A histidine at the point where a strand gave way to a helix marked the binding site on ParE, a plasmid stabilization system protein from Duganella. The nanobody complexes described here were all predicted, and every judgment of binding came from those models rather than from experiment.

Target: MTKPYSINVTHRAAAQIQRLAAWWQLNRPAASDAVSIELERAFALLAISPNLGTFARNAKLAGVRRIHLAKIHHHLYYRVRADAVDVLALWHTSRGNAPPV

Starting nanobody: DVQLVESGGGLVQPGGSLRLSCAASGFTVNSRNMGWFRQAPGKEREFIGAIIRNTDIAFYAVSVKGRFTISRDNSKNTLYLQMNSLRPEDTAVYYCAANASDRTSLEEKDYWGQGTLVTVSS

The two are predicted to dock like this:
């Protein structure tokens, strides 16, 4: 029986989420909920299976992982702690660099 | 001074709807992770859901997903819980909660209201 991990969302990640959600509401009004739907699903997965994401080899911090949120064209970057997941960044998949994490 | 005051509780029939309000002072509701919790008699406090600071993105417990919705109105500095399809097991005291400004947790909270009673009964 596996206890779910707590989810922490850093202030930087929260700002990135807000920017994307605002862009989606303005530019994709027929799918205005896409960001919230993808993130709710991602957070539920990470709370139970935090190690499913691949390691982000170009991140500055050790142990940073990412998962692909295909519907919104972003990677969600995070780090696993003993009893929590720190959500660190939301980063467009087409960007050539890693987020500053 | 951080203060949270819940209102809107009352008696409602099964299948009914009710909207709870949480008026905040000392901070803006958009500036913190905020959430709703409930506690039925003799039970531990239960996480219902949280809304991420600076977003409209919310996360819900399985027990209420699809029936409850968290939102906020920044102009009124108020957090809401819309409860639909209410069941007798939703009977509880409902609490609004907020993080301190430097906290990032969606589930653990630093400030609490005094609660509002919701009774779902025929």
């Amino acid at each position: 029986m596996t206890k779910p991990y707590s989810i922490n969302v850093t202030h930087r990640a929260a700002a990135q989420i807000q920017r994307l959600a605002a862009w989606w509401q303005l530019n994709r009004p027929a799918a205005s909920d896409a960001v919230s739907i993808e993130l709710e699903r991602a957070f539920a997965l990470l709370a139970i299976s935090p190690n499913l994401g691949t390691f982000a080899r170009n991140a500055k911090l050790a142990g940073v992982r990412r998962i692909h949120l295909a519907k919104i064209h972003h990677h969600l970057y995070y780090r696993v702690r003993a009893d929590a997941v720190d959500v660190l960044a939301l980063w467009h998949t087409s960007r050539g660099n890693a987020p500053p994490v | 001074d951080v203060q949270l005051v819940e209102s809107g509780g009352g008696l409602v029939q099964p299948g009914g709807s009710l909207r709870l309000s949480c008026a905040a002072s000392g901070f803006t509701v958009n500036s913190r992770n905020m959430g709703w919790f409930r506690q039925a008699p003799g039970k531990e406090r239960e996480f219902i859901g949280a809304i991420i600071r600076n977003t409209d993105i919310a996360f819900y417990a399985v027990s209420v997903k699809g029936r409850f919705t968290i939102s906020r109105d920044n102009s009124k500095n108020t957090l809401y819980l819309q409860m639909n399809s209410l069941r007798p097991e939703d009977t509880a005291v409902y609490y609004c909660a907020a993080n301190a400004s430097d906290r990032t947790s969606l589930e653990e909270k630093d400030y609490w209201g005094q609660g509002t009673l919701v009774t779902v009964s025929s």

That histidine, target H11, lay between the binder's CDR2 and CDR3 loops (each chain is numbered sequentially, without an antibody scheme). CDR3 paired backbone to backbone with target strand residues I7 and V9, while CDR2 covered the neighbouring helices.

## Trial 1: S101K

Binder S101, in CDR3, made a backbone hydrogen bond to target H11. Swapping it for lysine left predicted affinity about level, and the starting design remained the current lead. The lysine found no steady partner, but binder D102 now touched H11, perhaps compensating.

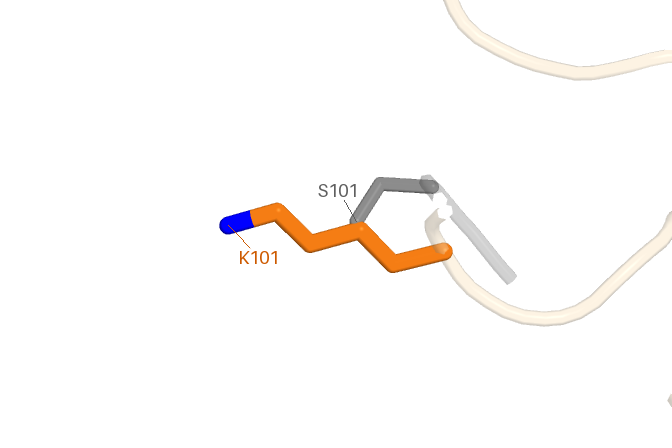
S101K, with the old side chain gray and the new one orange; target residues, blue in other close-ups, were too distant to draw. Here and below, any dashes link polar atoms that lie close in one sampled model; the text counts only contacts that most of the models share.

## Trial 2: S105T and E107D

In CDR3, S105 grazed target I7 and N8, while E107 rested against target S6 and hydrogen-bonded to the I7 backbone. With both swapped, predicted affinity fell. No reliable binding arrangement emerged, and the trial could not separate the two effects.

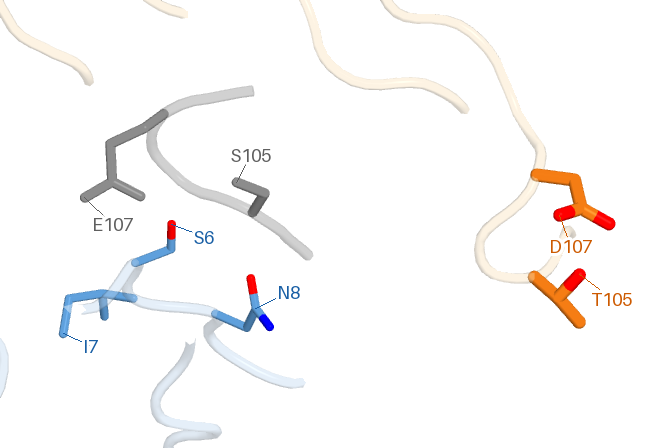
S105T and E107D laid onto the earlier pose, beside target S6, I7 and N8.

## Trial 3: N54G and T104N

N54 in CDR2 lay against target Q18, and T104 in CDR3 touched target V9 and T10, pairing with the V9 backbone. Predicted affinity rose, and this variant became the current lead. G54 only brushed Q18, while N104 kept the backbone bond and touched target N8 and V9. Glycine may have eased the CDR2 turn, or asparagine may have suited the strand, but neither was isolated.

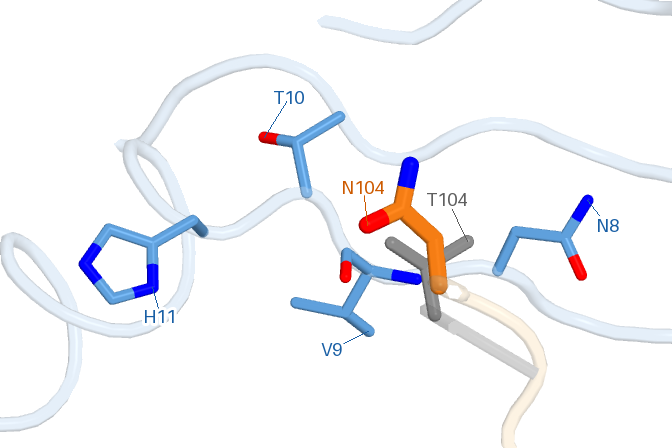
T104N beside target N8, V9, T10 and H11.

## Trial 4: R53L

In the current lead, CDR2 residue R53 leaned on target H11 and hydrogen-bonded to the target's V9 backbone. Leucine lowered predicted affinity. It barely reached target A14, and binder E107 lost its contact with target S6. A shorter, nonpolar side chain probably could not replace arginine's reach and hydrogen bonding.

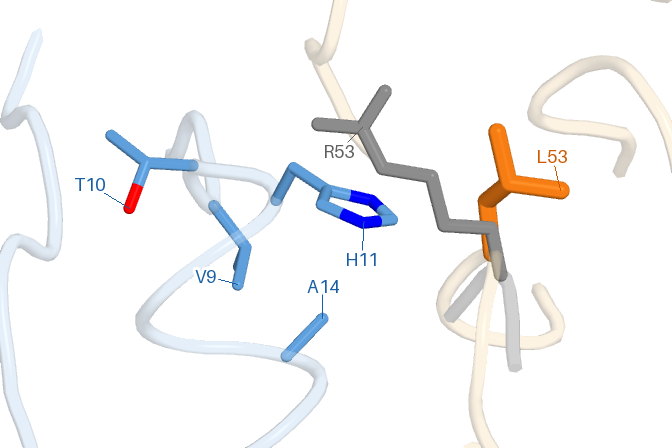
R53L with target V9, T10, H11 and A14.

## Trial 5: E107Y

Tyrosine replaced binder E107, the partner of target S6 and the I7 backbone. Predicted affinity hardly moved, so the current lead stood. Y107 packed against I7 without the hydrogen bond, while binder E108 bonded to S6 and binder F59 met target L39. These gains may have balanced the loss.

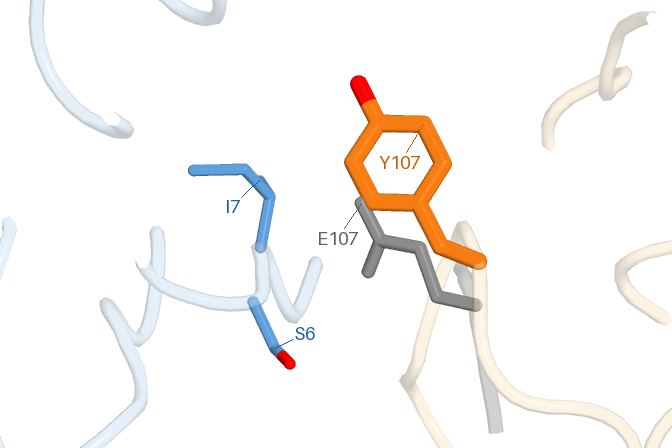
E107Y next to target S6 and I7.

## Trial 6: R53Q and I57T

Two CDR2 residues changed together: R53, which engaged target V9 and H11, and I57, which sat against target I17, S36 and L39. Predicted affinity fell sharply, and the binder could not be placed with confidence. Lost reach at 53 and lost hydrophobic surface at 57 were both plausible causes.

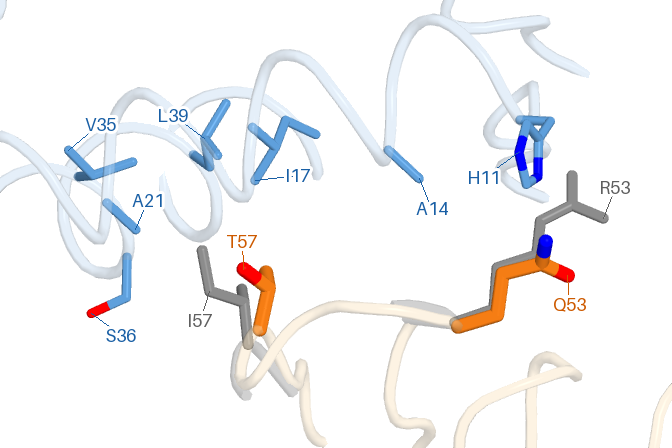
R53Q and I57T laid onto the earlier pose, near target H11, A14, I17, S36 and L39.

## Trial 7: R53P and N104T

Proline replaced binder R53 beside target V9 and H11, while binder N104, which lay along target N8 and V9, reverted to threonine. A large fall in predicted affinity followed, with no dependable model of the complex. Since the starting design had accommodated T104, suspicion fell mainly on proline, which restricts the backbone and donates no hydrogen bond.

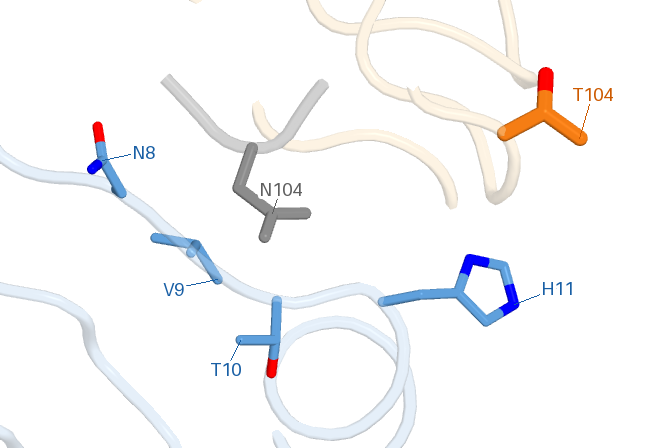
N104T laid onto the earlier pose, along target N8 to H11.

## Trial 8: T55K

T55 in CDR2 rested on target Q18. With lysine there, predicted affinity dropped steeply. The binder's placement became uncertain, leaving no contacts to interpret, though a long, charged chain may have fitted poorly so near the helix.

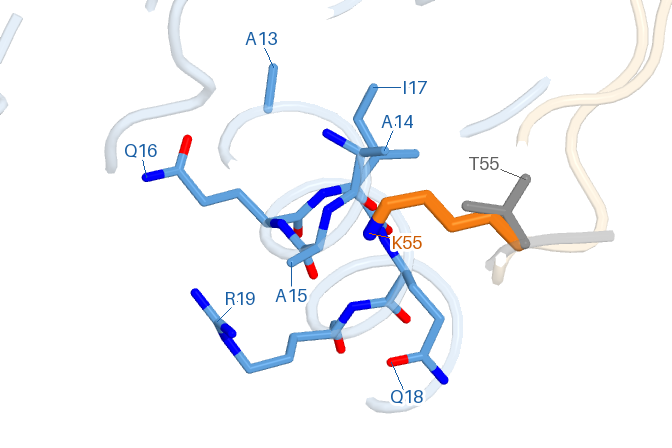
T55K laid onto the earlier pose, facing target A13 to R19.

## Trial 9: G54H

Binder G54, in glancing contact with target Q18, became histidine. Predicted affinity fell. The ring likewise only skimmed Q18, and binder framework residue K65 lost contact with target E40. The local contacts explained little, although the result fitted a preference for glycine's flexibility in this turn.

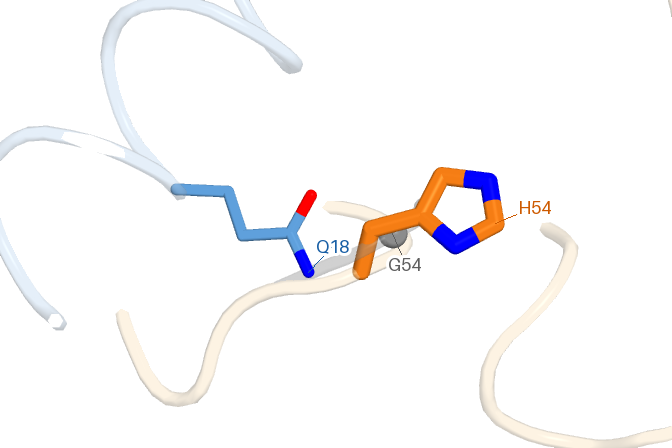
G54H near target Q18.

## Trial 10: S105T

Binder S105, which lightly touched target I7 and N8, was now swapped for threonine alone. Predicted affinity fell far below that of the current lead, and no trustworthy pose remained. One added methyl group was enough, suggesting tight space or a sensitive loop shape. This swap could also have accounted for the fall in trial 2.

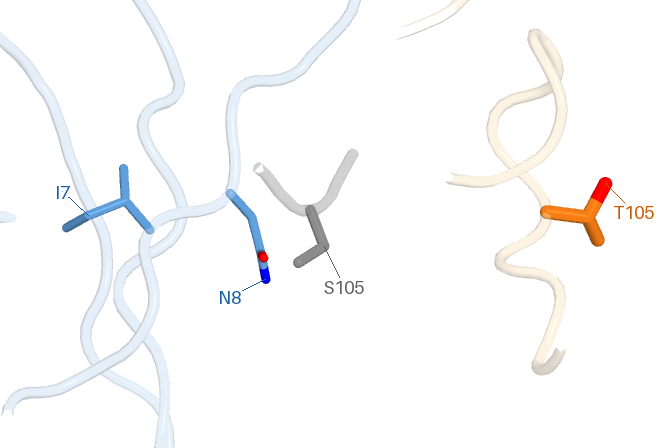
S105T laid onto the earlier pose, by target I7 and N8.

## Trial 11: E107Q

Binder E107, still against target S6 and bonded to the I7 backbone, became glutamine. Predicted affinity rose, and the swap joined the current lead. Q107 kept both interactions and also packed against I7. Its neutral amide has glutamate's reach but can donate as well as accept hydrogen bonds, which probably suited the strand edge.

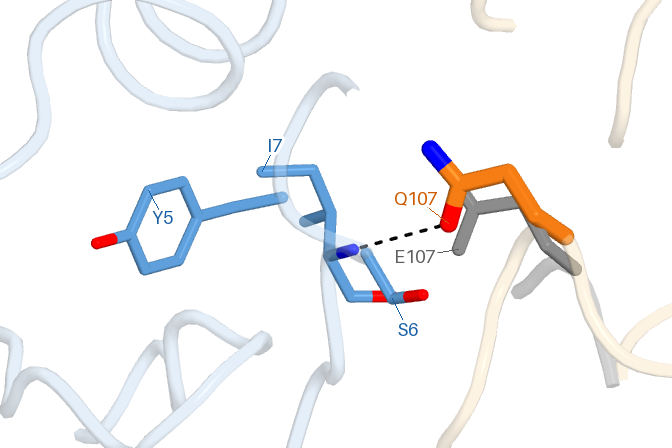
E107Q with target Y5, S6 and I7.

## Trial 12: N33H

N33 in CDR1 had no steady contact with the target. Histidine raised predicted affinity and was carried forward. H33 packed against target V9 and hydrogen-bonded to its backbone. Binder R53 gave up its own bond there and gained contact with target A14, while binder N104 lost target N8. Recruiting CDR1 to the strand apparently outweighed those losses.

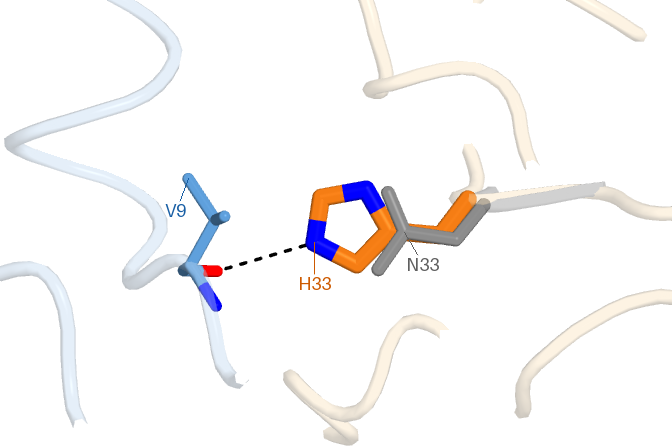
N33H beside target V9.

## Trial 13: S105L

Leucine replaced binder S105 at its faint contact with target I7 and N8. The fall in predicted affinity was large. The binder shifted, yet L105 still only grazed the same residues. As with threonine, extra bulk seemed to disturb the fit without adding useful packing.

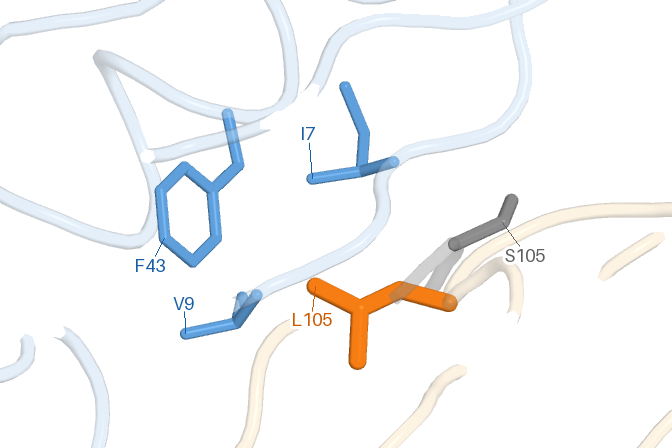
S105L near target I7, V9 and F43, with the old binder laid onto the new pose.

## Trial 14: A58V

A58 in CDR2 scarcely reached target E40. Valine left predicted affinity essentially unchanged and was not kept. V58 was just as peripheral, although binder N104 regained target N8, so the larger side chain probably had little to engage.

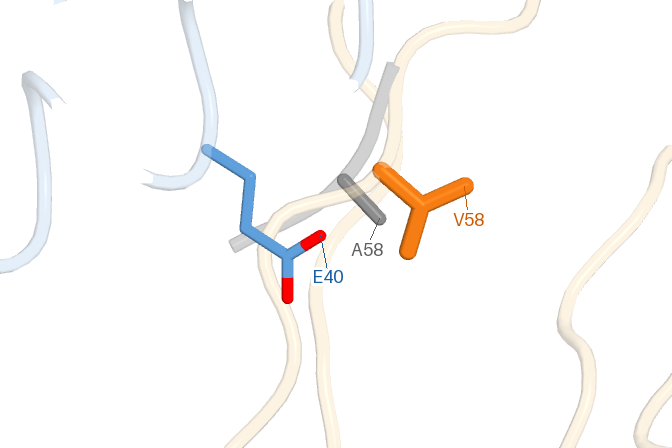
A58V near target E40.

## Trial 15: L106W

L106 in CDR3 paired with the backbone of target I7 and nestled against I7 and V9. Tryptophan sent predicted affinity sharply down. In a shifted pose, W106 touched target S6 and lost the backbone pairing. Binder R53 lost its bond to target H11, and binder I57 and F59 lost target V35 and A44, respectively. The ring was probably too large, and new contacts with target E40, including a salt bridge from binder K65, did not compensate.

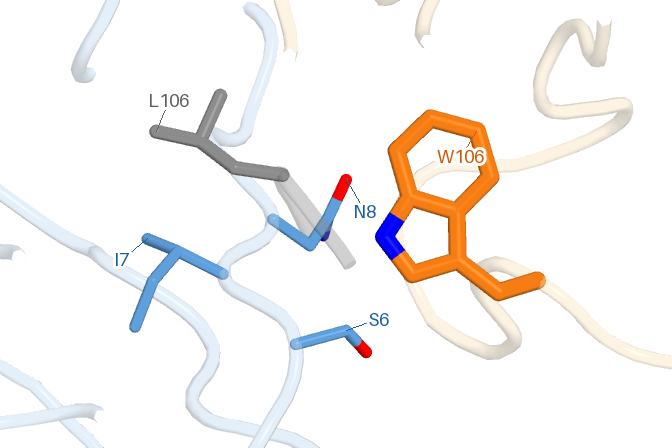
L106W by target S6, I7 and N8, with the old binder laid onto the new pose.

## Trial 16: R53N

Binder R53 now hydrogen-bonded to target H11 and lay across H11 and A14. On swapping it for asparagine, predicted affinity fell. N53 kept the bond but lost the packing. Taken with the leucine result, this suggested that the position needed both length and a polar tip.

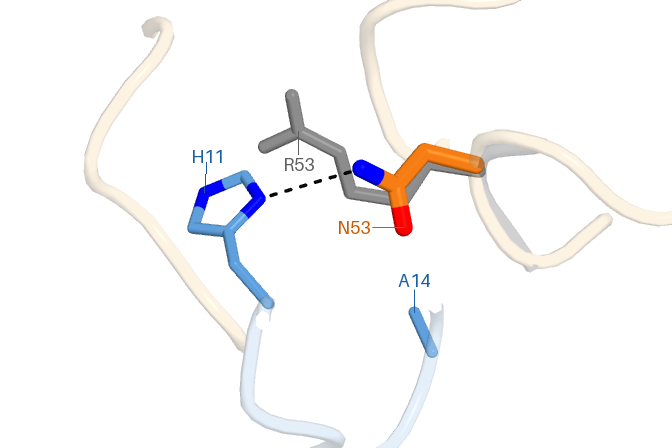
R53N with target H11 and A14.

## Trial 17: I52L

I52 in CDR2 fitted against the hydrophobic target residues V9, A14 and F43. Its isomer leucine gave lower predicted affinity. L52 retained V9 and F43 but lost A14, and binder H33 no longer packed against V9. The position of the side chain's branch appeared to matter here.

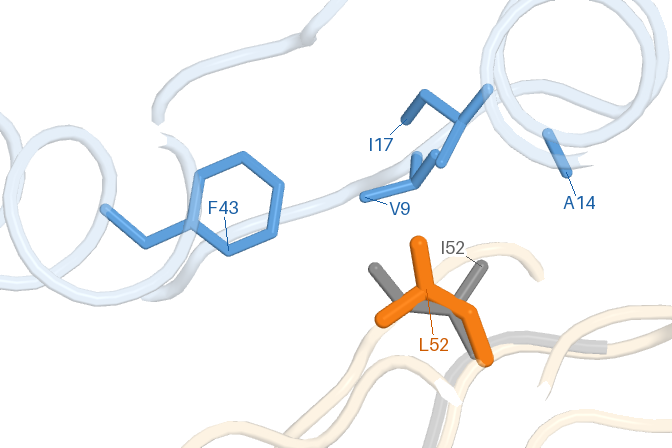
I52L among target V9, A14, I17 and F43.

## Trial 18: D102S and Q107D

In CDR3, D102 brushed target H11, while Q107 touched target S6 and bonded to the I7 backbone. The paired swaps cut predicted affinity heavily, leaving no convincing pose. Aspartate may have been too short at 107, but it was never tried alone, and losing D102 could also have unsettled the loop.

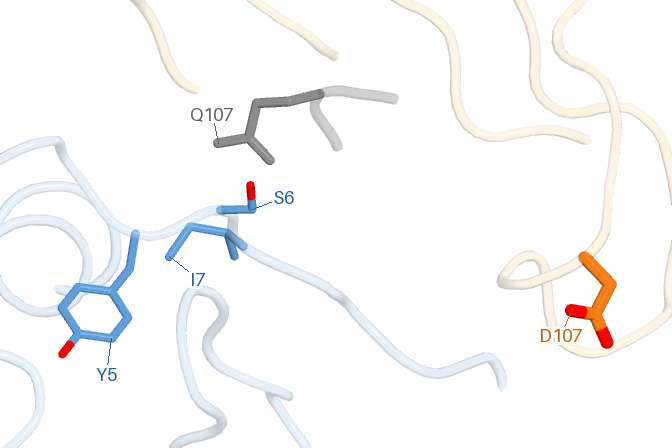
Q107D laid onto the earlier pose, beside target Y5, S6 and I7.

## Trial 19: I57Y and S105T

Binder I57 covered target V35, S36 and L39, and binder S105 skimmed target I7 and N8. When both were swapped, predicted affinity fell steeply. The pose shifted, with Y57 against target I17, A21 and S36, T105 barely meeting N8, and binder R53 no longer bonded to target H11. Because S105T alone had caused a large fall, the tyrosine's share was unclear.

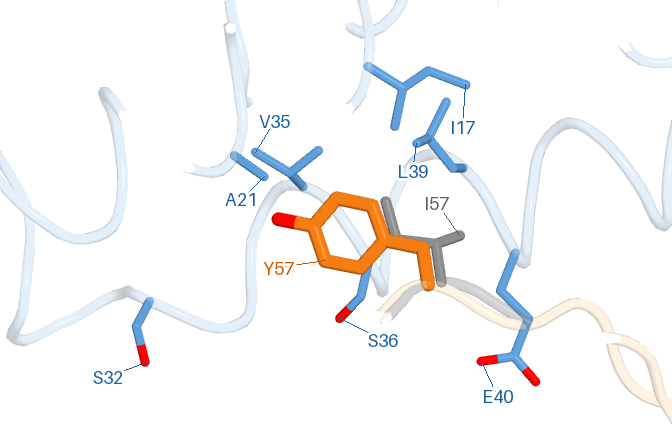
I57Y amid target I17, A21, V35, S36 and L39.

## The resulting design

The lead from trial 12 was the best overall. It carried N33H, N54G, T104N and E107Q, and its predicted affinity stood far above that of the start, with a confidently modelled interface.

Final nanobody: DVQLVESGGGLVQPGGSLRLSCAASGFTVNSRHMGWFRQAPGKEREFIGAIIRGTDIAFYAVSVKGRFTISRDNSKNTLYLQMNSLRPEDTAVYYCAANASDRNSLQEKDYWGQGTLVTVSS

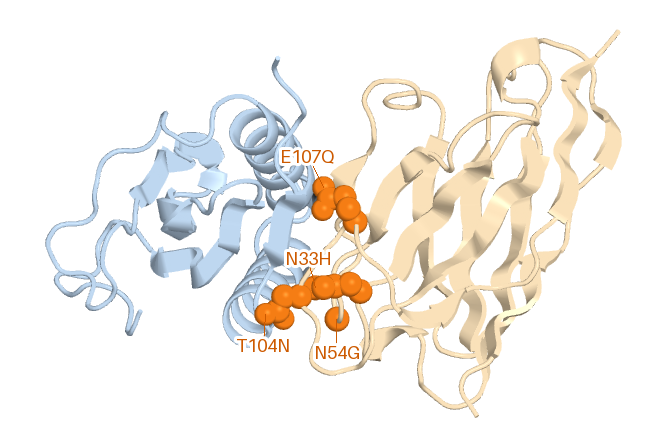
The final complex, with the target pale blue, the binder pale orange and side chains that differ from the start as orange spheres.

## What ParE asked of a binder

The predictions favored a binder that satisfied the target's strand edge. Binder N104 and L106 paired with the backbone of target V9 and I7, supported by histidine at binder position 33 and a long, neutral amide at 107. Over the helices, the favored CDR2 had isoleucine at 52 against target V9, A14 and F43, and arginine at 53 against target H11 and A14. Binder I57 and F59 supplied further hydrophobic cover, though neither was varied alone.

The models also favored keeping small residues at binder positions 54, 55 and 105, namely glycine, threonine and serine. They disfavored shortening R53, placing lysine at 55 or tryptophan at 106, and enlarging S105, which hardly touched the target yet tolerated neither replacement tried.